# Antibody Fv edits against a NO VEIN domain-containing protein

The target was a NO VEIN domain-containing protein from Actinomycetes.

Target sequence: MAEPRRRRPGRGYRLNTAERLAIEQHAVRLACQYLEELQFTTIKDVGSTESYDIDARKEGQRLYVEVKGTVSAGAEVILTKAEVDLHKACYPNTALIVVHSITLARGEKPVASGGILTVISPWAPGDAALTPIAYRYAVEGH

Starting Fv, with VH and VL each numbered sequentially: VH: EVQLQESGAELVRPGTSVKMSCKAAGYTFKDYVMGWVKQRPGHGLEWIGDILPENGQTNYNEKFKGKATLTADTSSSTAYMQLSSLTSEDSALYYCARAEVKKPSYFDYWGQGTLVTVSA VL: DIVMTQSPASLSASVGETVTITCRASENIFKGLTWYQQKQGKSPQLLVYNANNLGEGVPSRFSGSGSGTQFSLKINSLQPEDFGSYYCQHNLLMSMTFGTGTKLEIK

Backbone model:
């Protein structure tokens, strides 16, 4: 069963599931490397069980880190409500890392490389910067 | 247009406390972090701390823990800073400044500053 | 803690000259460097963010460069309104530090 494809507002090119995964894994790898160069120990949320991607720890400090990878310039990213709520609640121990301008070698086994990091920390994803893109609508009335 | 209006100058005695305010207009106050910056004559800028008004979470420069207390009142769109146990080293100009939320954190709009003078 | 050191501490230059001021970080801050301008009696104003991006409305005679630990702010064709103090700033994870400042005086 194929995983749903992610869509981009205003632009129509598509990435398949393997390509999206390659980009995401590459982005998380670069984010961890960046954090480790700053002496953080990183714990990845491999099973997507939390509303963050990385738990980064350094003596007396802890960061909840959201990582977004894209082949584009990274002007916008997609967040879930849970990610927004967690990072507001955990401020100032929060960061957004966007790995943008990733180079993707397409094919049967896609390979992501390169990328430029934009780091926002502490990060508070305020409603002024958010545009809703989906709603859950309850069909059964009460 | 974004505007940050700080409270007026304060002349205070050592050992007392002072509370200053920063009233925001032209944007959704609860959604932007508000920072506070100290500037002494002949000295540079020094970050004190910041606050997320929506939930009151704060981030302090370790140097100012115990000295400064940051609060915010979303109903009045006003951020506050209280300085305690004042000494002559606290005589300074104090800015509030809004942090940019869309790009790496920096202060995009600044208040006019509140001058605090601790009597000599 | 990351220390941000600016040089020179003060600088005098004539209108029309090109000047460069520098900011050094004690640790690698990548491109996480911001420049502010503070004119006499005024609040600081954003000039450059992410080392080399001009703030909105900032004249193109300003440019920022650098990465890692060494950064520069260049002002081409200095104008009378450019005098004042210049500060760099990093925001590297939960920490924020301003540089020591550079005072630019116009002859």
């Amino acid at each position: 069963m194929a995983e749903p494809r992610r869509r981009r507002p205003g632009r129509g090119y598509r990435l398949n599931t393997a390509e999206r995964l390659a980009i995401e894994q590459h982005a998380v790898r670069l984010a961890c490397q960046y954090l480790e160069e700053l002496q953080f120990t990183t714990i990845k949320d491999v099973g997507s069980t939390e509303s963050y991607d990385i738990d980064a720890r350094k003596e007396g400090q802890r960061l909840y880190v959201e990582v977004k990878g894209t082949v584009s310039a990274g002007a916008e990213v997609i967040l879930t409500k849970a990610e927004v709520d967690l990072h507001k609640a955990c401020y100032p121990n929060t960061a957004l890392i966007v790995v943008h301008s990733i180079t993707l070698a397409r094919g049967e086994k896609p390979v992501a490389s390169g990328g430029i990091l934009t780091v926002i920390s502490p990060w508070a994803p305020g409603d002024a910067a958010l545009t809703p893109i989906a709603y859950r609508y309850a069909v059964e009335g009460h | 247009e974004v505007q940050l209006q700080e409270s007026g100058a304060e002349l205070v005695r050592p050992g007392t406390s002072v509370k200053m305010s920063c009233k925001a207009a032209g944007y959704t106050f609860k959604d932007y972090v508000m920072g506070w910056v100290k500037q002494r004559p002949g000295h540079g800028l020094e970050w004190i701390g910041d606050i997320l008004p929506e939930n009151g979470q704060t981030n302090y420069n370790e140097k100012f823990k115990g000295k400064a207390t940051l609060t915010a009142d979303t109903s009045s769109s006003t951020a506050y800073m209280q300085l305690s146990s004042l000494t002559s080293e606290d005589s300074a100009l104090y800015y509030c400044a809004r942090a940019e939320v869309k790009k790496p954190s920096y202060f995009d709009y600044w208040g006019q500053g509140t001058l605090v003078t601790v009597s000599a | 803690d990351i220390v941000m050191t600016q040089s020179p501490a003060s600088l005098s230059a004539s209108v029309g000259e090109t000047v460069t001021i520098t900011c050094r970080a004690s640790e690698n801050i990548f491109k996480g460097l911001t420049w502010y301008q503070q004119k006499q009696g005024k609040s600081p104003q954003l000039l450059v963010y992410n080392a080399n991006n001009l703030g909105e409305g900032v004249p193109s005679r300003f440019s920022g460069s650098g990465s890692g630990t060494q950064f520069s702010l260049k002002i081409n064709s200095l104008q009378p309104e450019d005098f004042g103090s210049y500060y760099c700033q990093h925001n590297l994870l939960m920490s924020m530090t301003f540089g020591t400042g550079t005072k630019l005086e116009i002859k």

All structures and binding changes here were computed rather than measured, and each outcome reflects how a structure prediction model judged that variant's interface.

## Trial 1: VL M94Q

VL M94Q was predicted to bind far worse than the parent, the starting Fv. In CDR-L3, M94 had packed against the target's L63, P92 and N93. Glutamine has a similar reach but ends in a polar amide, which probably suited the leucine and proline surfaces less well. The variant could not be placed with confidence, so its own contacts remained unknown.

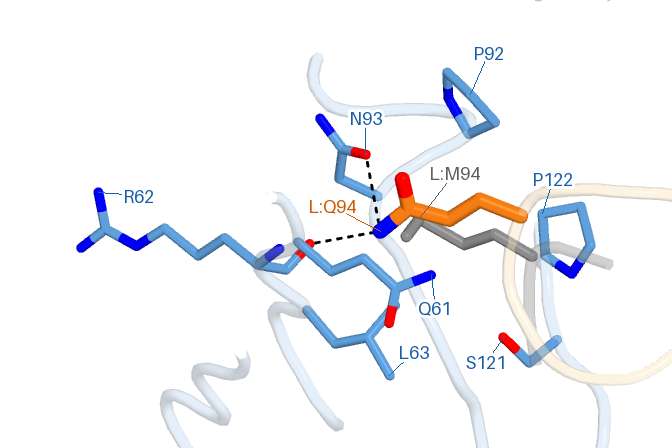
VL M94Q near target L63, P92 and N93, with the old side chain gray, the new one orange and target residues blue. Each close-up shows one of several predicted models, with close polar atoms joined by dashes; the text follows the consensus of the predictions, so the two can differ.

## Trial 2: VH D31E/VL L93T

The pair VH D31E/VL L93T scored far below the parent. D31, in CDR-H1, had lain against target G126, D127 and A128, hydrogen bonding to the backbone of the last two. VL L93 had sat among the target's hydrophobic L35, L38, F40 and L63. A longer acid could have misplaced those bonds, and the small, polar threonine could have left the patch underfilled. No reliable pose emerged, and the two effects could not be separated.

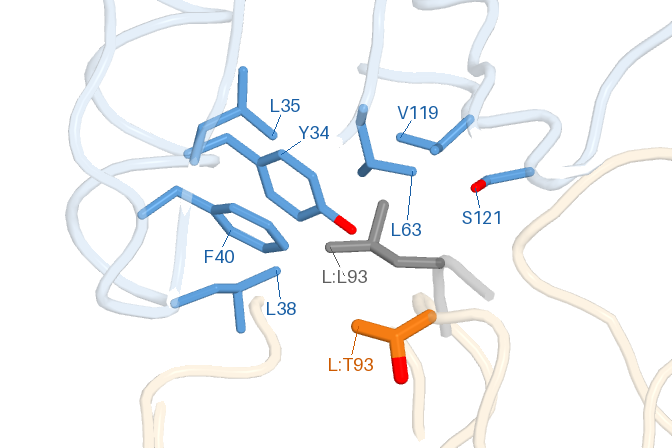
VL L93T with target L35, L38, F40 and L63.

## Trial 3: VL L92P

With VL L92P, predicted affinity was much lower. The leucine had packed on L38 in a target helix. Proline shortens the side chain and constrains the backbone, so it may have disturbed the neighbouring CDR-L3 contacts too, although the complex was too uncertain to show this.

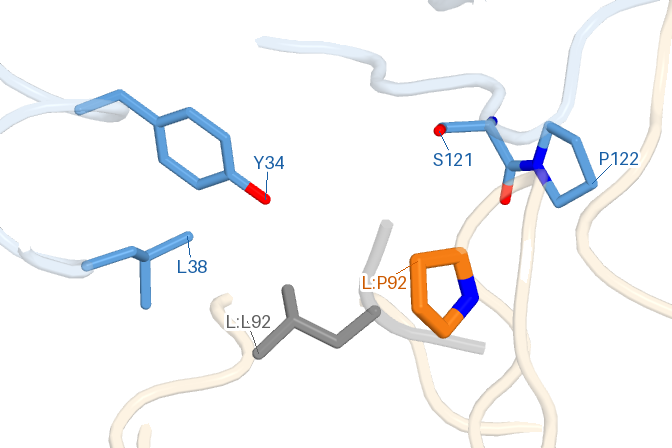
VL L92P laid onto the parent's pose, near target Y34, L38, S121 and P122.

## Trial 4: VH N55Y/Q57H

VH N55Y/Q57H was predicted to bind worse than the parent. These CDR-H2 amides had hydrogen bonded to the target backbone, N55 at K88 and Q57 at A89, while Q57 also packed on target Y91. Rigid rings may have been less able to reach those backbone groups. The binding mode was unresolved, and neither edit could be singled out.

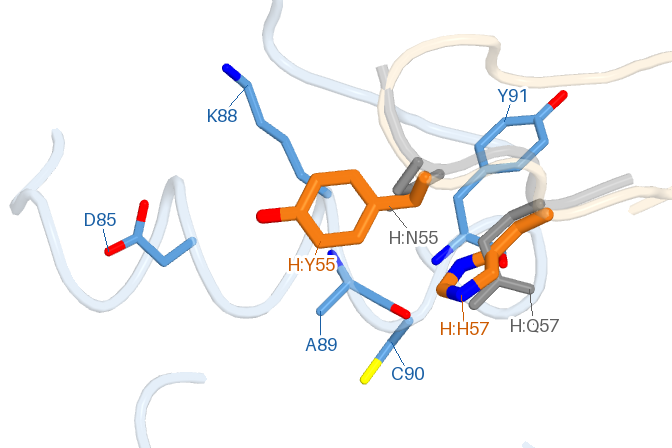
VH N55Y/Q57H beside target K88, A89, C90 and Y91.

## Trial 5: VH K30T/VL M94Q

Combining VH K30T/VL M94Q gave a far lower predicted affinity, with no dependable pose. Threonine could not replace the salt bridge from K30, in CDR-H1, to target D127. But M94Q had already caused a large drop alone, so this trial said little about the value of that salt bridge.

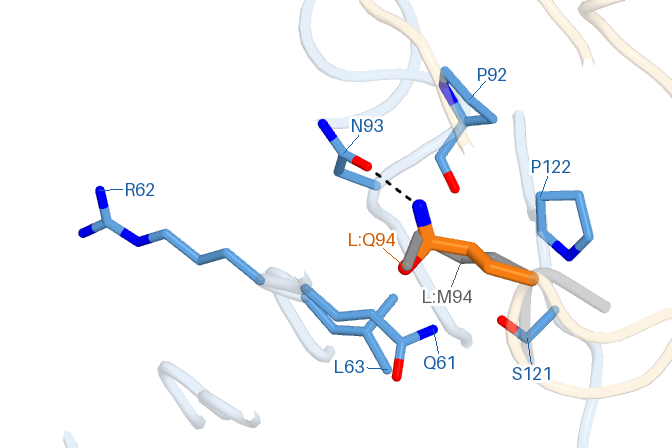
VL M94Q with target L63, P92 and N93.

## Trial 6: VH T58I

VH T58I scored well below the parent and left the docking uncertain. T58, in CDR-H2, had only grazed target P92, and so slight a contact did not explain so large a loss.

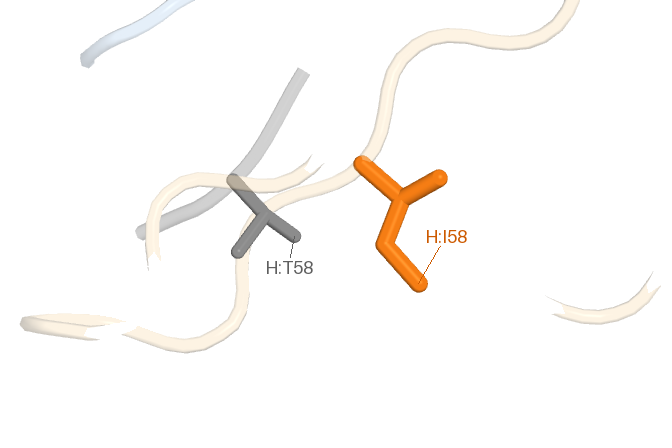
VH T58I, with no target residue close enough to be drawn.

## Trial 7: VH P104D/VL M94W

Predicted affinity was far lower for VH P104D/VL M94W. P104, in CDR-H3, had rested on T118 in a target strand, and aspartate exchanged its rigid, nonpolar ring for a charge. Tryptophan kept VL position 94 hydrophobic but may have been too bulky beside target L63, P92 and N93. Either edit could have been responsible, and no trustworthy complex was obtained.

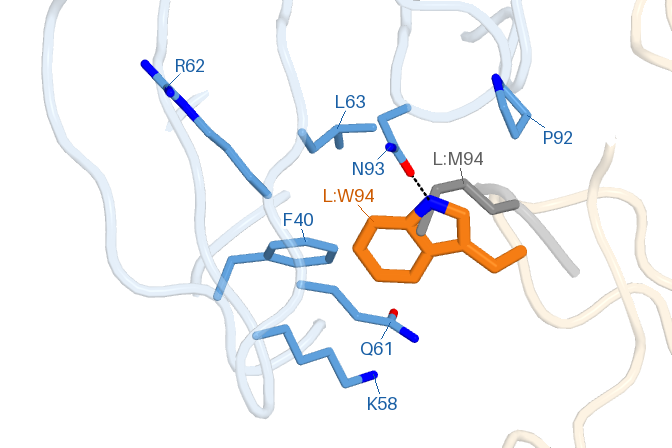
VL M94W near target F40, L63, P92 and N93.

## Trial 8: VL N91Y

The VL N91Y variant was predicted to bind much worse. The CDR-L3 asparagine had hydrogen bonded to the backbone of target S121. Tyrosine carries its polar group much farther out and may have crowded the site, though its placement could not be established.

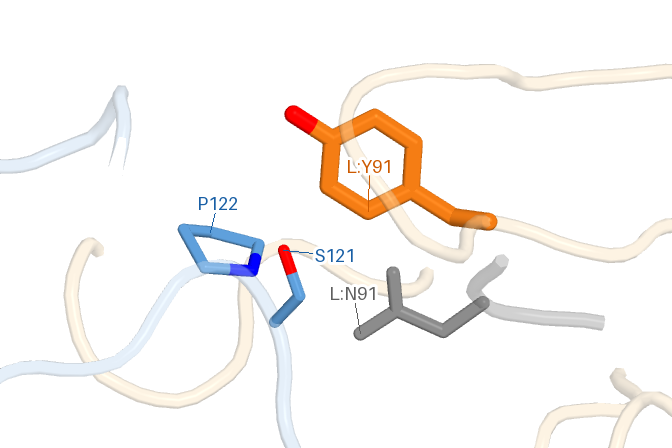
VL N91Y beside target S121 and P122.

## Trial 9: VH S105A

VH S105A scored far below the parent, without a convincing pose. The serine, in CDR-H3, had merely brushed target I120, S121 and P122. Its hydroxyl may have helped shape the loop, but the interface contacts did not account for the result.

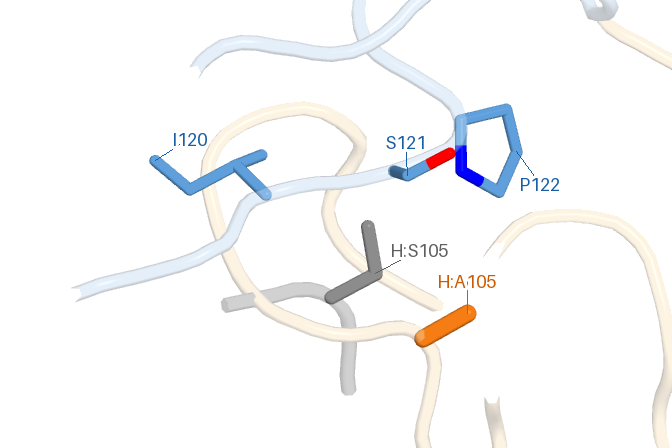
VH S105A near target I120, S121 and P122.

## Trial 10: VH D31N

For VH D31N, predicted affinity was much lower. The edit removed a negative charge close to target D127, which might have been expected to help. However, D31 had also hydrogen bonded to the backbone of D127 and A128, near the start of a helix, where exposed NH groups often favor a short carboxylate. Those bonds plausibly outweighed the repulsion, although the variant's geometry was uncertain.

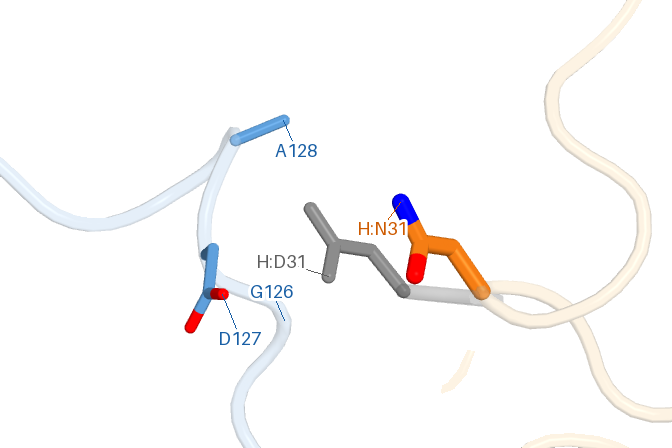
VH D31N with target G126, D127 and A128.

## Trial 11: VH D50S/N59D

VH D50S/N59D was predicted to bind far worse than the parent. In CDR-H2, D50 had hydrogen bonded to target Y91, and N59 had packed on target P92. Serine may have fallen short of the tyrosine, while the new aspartate put a charge next to a nonpolar ring. The edits were not tested separately, and the pair gave no reliable docking.

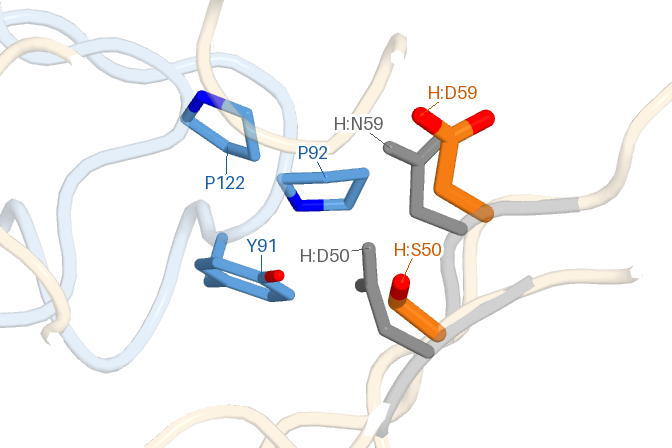
VH D50S/N59D laid onto the parent's pose, near target Y91, P92 and P122.

## Trial 12: VH E54G

On its own, VH E54G scored far below the parent. E54 had both packed against target K88 and formed a salt bridge with it. Glycine can do neither and may also have loosened CDR-H2, though the predicted complex was too doubtful to tell these effects apart.

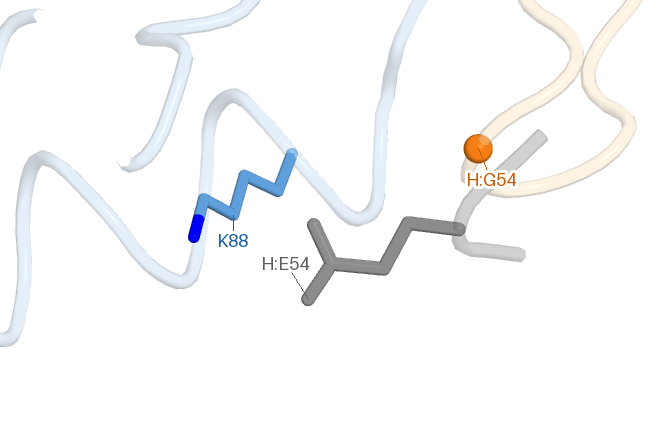
VH E54G beside target K88.

## Trial 13: VH Q57R/VL L93F

VH Q57R/VL L93F was predicted to bind far better and became the parent. R57 kept the glutamine's hydrogen bond to the backbone of target A89 and its packing on Y91, and added a bond to the Y91 backbone. Arginine's long, flexible chain and multiple donors seemed well suited to these carbonyls.

VL F93 retained the contacts with target L35, L38, F40 and L63 and extended them to Y34, V119 and S121, suggesting that the ring filled this largely hydrophobic patch more completely. Its backbone also hydrogen bonded to Q61 and to the backbone of S121. Elsewhere, VL L92 switched from target L38 to V119, and VH L52 gained packing on target K88. Both edited sites gained contacts, so neither could take sole credit.

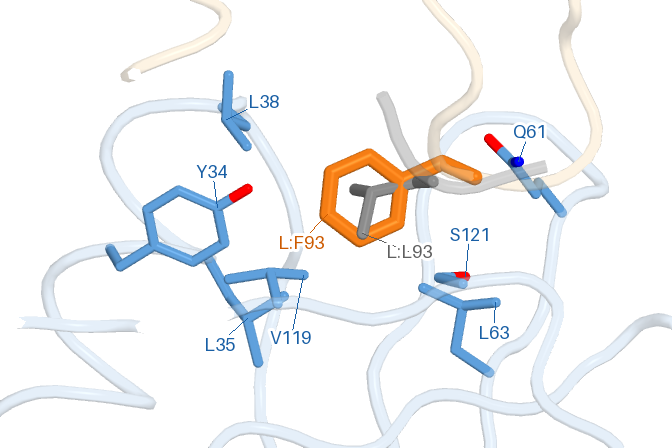
VL L93F among target Y34, L35, L38, Q61, L63, V119 and S121.

## Trial 14: VH D31F/VL E27Q

Against the new parent, VH D31F/VL E27Q had a far lower predicted affinity and no well-defined pose. Phenylalanine's side chain could not reproduce the hydrogen bonds from D31 to the backbone of target D127 and A128. VL E27, in CDR-L1, had made only glancing contact with target L38. Given the D31N result, D31F was the likelier cause, although it was not isolated.

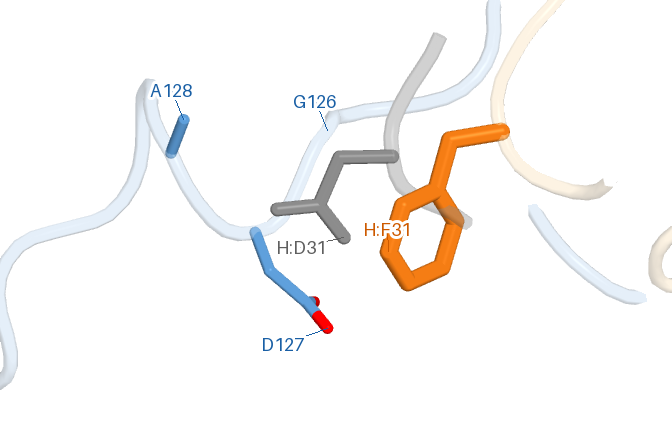
VH D31F near target G126, D127 and A128.

## Trial 15: VH V33F/R57E

The VH V33F/R57E variant scored far below the parent. Both original residues had packed on target Y91, and R57 had also hydrogen bonded to the backbone of A89 and Y91. A charged glutamate cannot donate to carbonyls, and a ring at position 33 in CDR-H1 may have crowded the tyrosine. With the binding mode unsettled, either remained a possible cause.

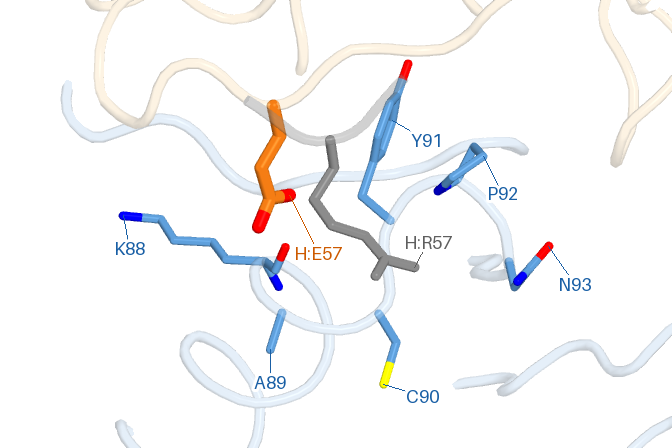
VH R57E beside target A89, C90, Y91 and P92.

## Trial 16: VH L52F

With VH L52F, predicted affinity was far higher, and the edit was carried forward. The CDR-H2 leucine had packed on target K88, Y91 and A124. Phenylalanine kept all three and reached G126 as well. Its broad, flat face probably covered this surface better, since the small alanine and glycine leave room for a ring. As the only edit, it accounted for the gain.

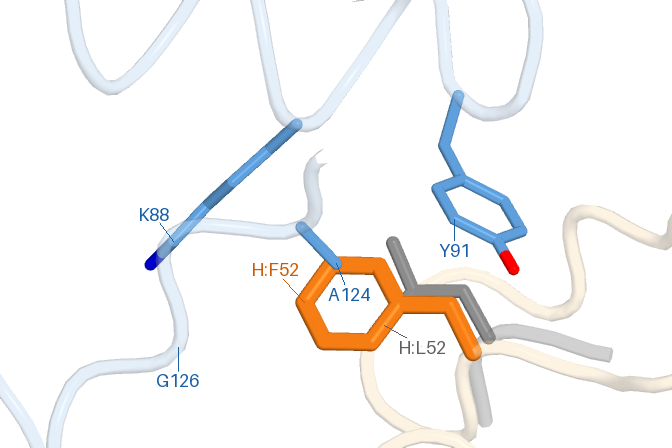
VH L52F with target K88, Y91, A124 and G126.

## Trial 17: VH V33F/VL M94Q

VH V33F/VL M94Q was predicted to bind far worse than the parent. Locally, both residues gained contacts. VH F33 packed on target A124 as well as Y91, while VL Q94 kept the methionine's packing on target P92 and N93 and added hydrogen bonds to N93 and the P92 backbone. VH N59 also reached Y91.

However, VH F52 lost its packing on Y91, and VH D31 lost both its contact with G126 and its bond to the D127 backbone. The new ring may have displaced these neighbours, but M94Q had been costly alone on the starting Fv, so the cause stayed ambiguous. The added hydrogen bonds did not make up the loss.

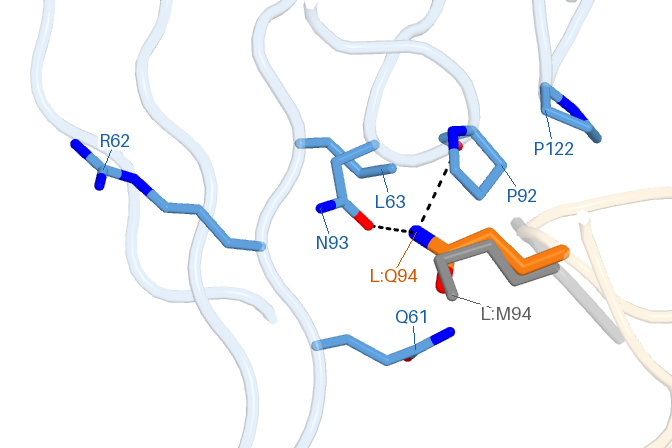
VL M94Q near target L63, P92 and N93.

## The final design

The best design came from trial 16 and carried VH L52F/Q57R and VL L93F. It was predicted to bind far better than the starting Fv, with a confidently modelled interface.

Final sequences: VH: EVQLQESGAELVRPGTSVKMSCKAAGYTFKDYVMGWVKQRPGHGLEWIGDIFPENGRTNYNEKFKGKATLTADTSSSTAYMQLSSLTSEDSALYYCARAEVKKPSYFDYWGQGTLVTVSA VL: DIVMTQSPASLSASVGETVTITCRASENIFKGLTWYQQKQGKSPQLLVYNANNLGEGVPSRFSGSGSGTQFSLKINSLQPEDFGSYYCQHNLFMSMTFGTGTKLEIK

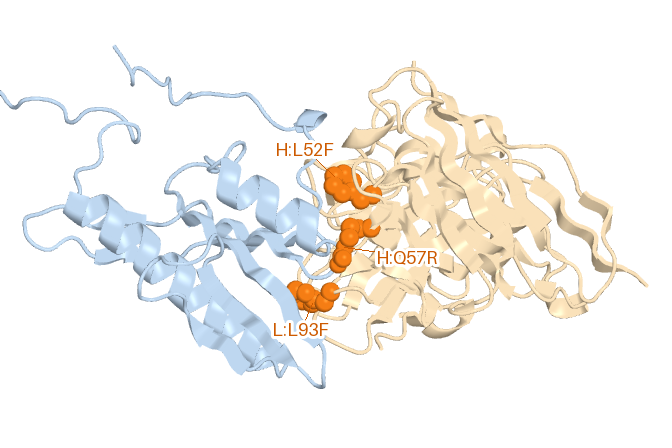
The final complex, with the target pale blue, the Fv pale orange and side chains that differ from the start as orange spheres.

## What this target wants

The predictions favored aromatic packing at two sites. Phenylalanine at VH 52 covered target K88, Y91, A124 and G126, while phenylalanine at VL 93 filled the patch around target Y34, L35, L38, F40, L63 and V119. The latter was only tested together with VH R57, a long hydrogen-bond donor to the backbone of target A89 and Y91.

Around these, they favored keeping a short acid at VH 31 for the backbone of target D127 and A128, glutamate at VH 54 for target K88, and methionine at VL 94 against target P92 and N93. VH K30, V33, D50, N55, N59 and P104 also contacted the target throughout the retained designs, but were never edited alone.

The predictions argued against proline at VL 92, tyrosine at VL 91 and glutamine at VL 94. Extra bulk was no general remedy, as variants with rings at VH 31, 33 or 55 or VL 94 all scored below their parents, albeit in paired edits. Even the marginal contacts VH T58 and S105 were best left alone, since each modest edit tried there brought a large predicted loss.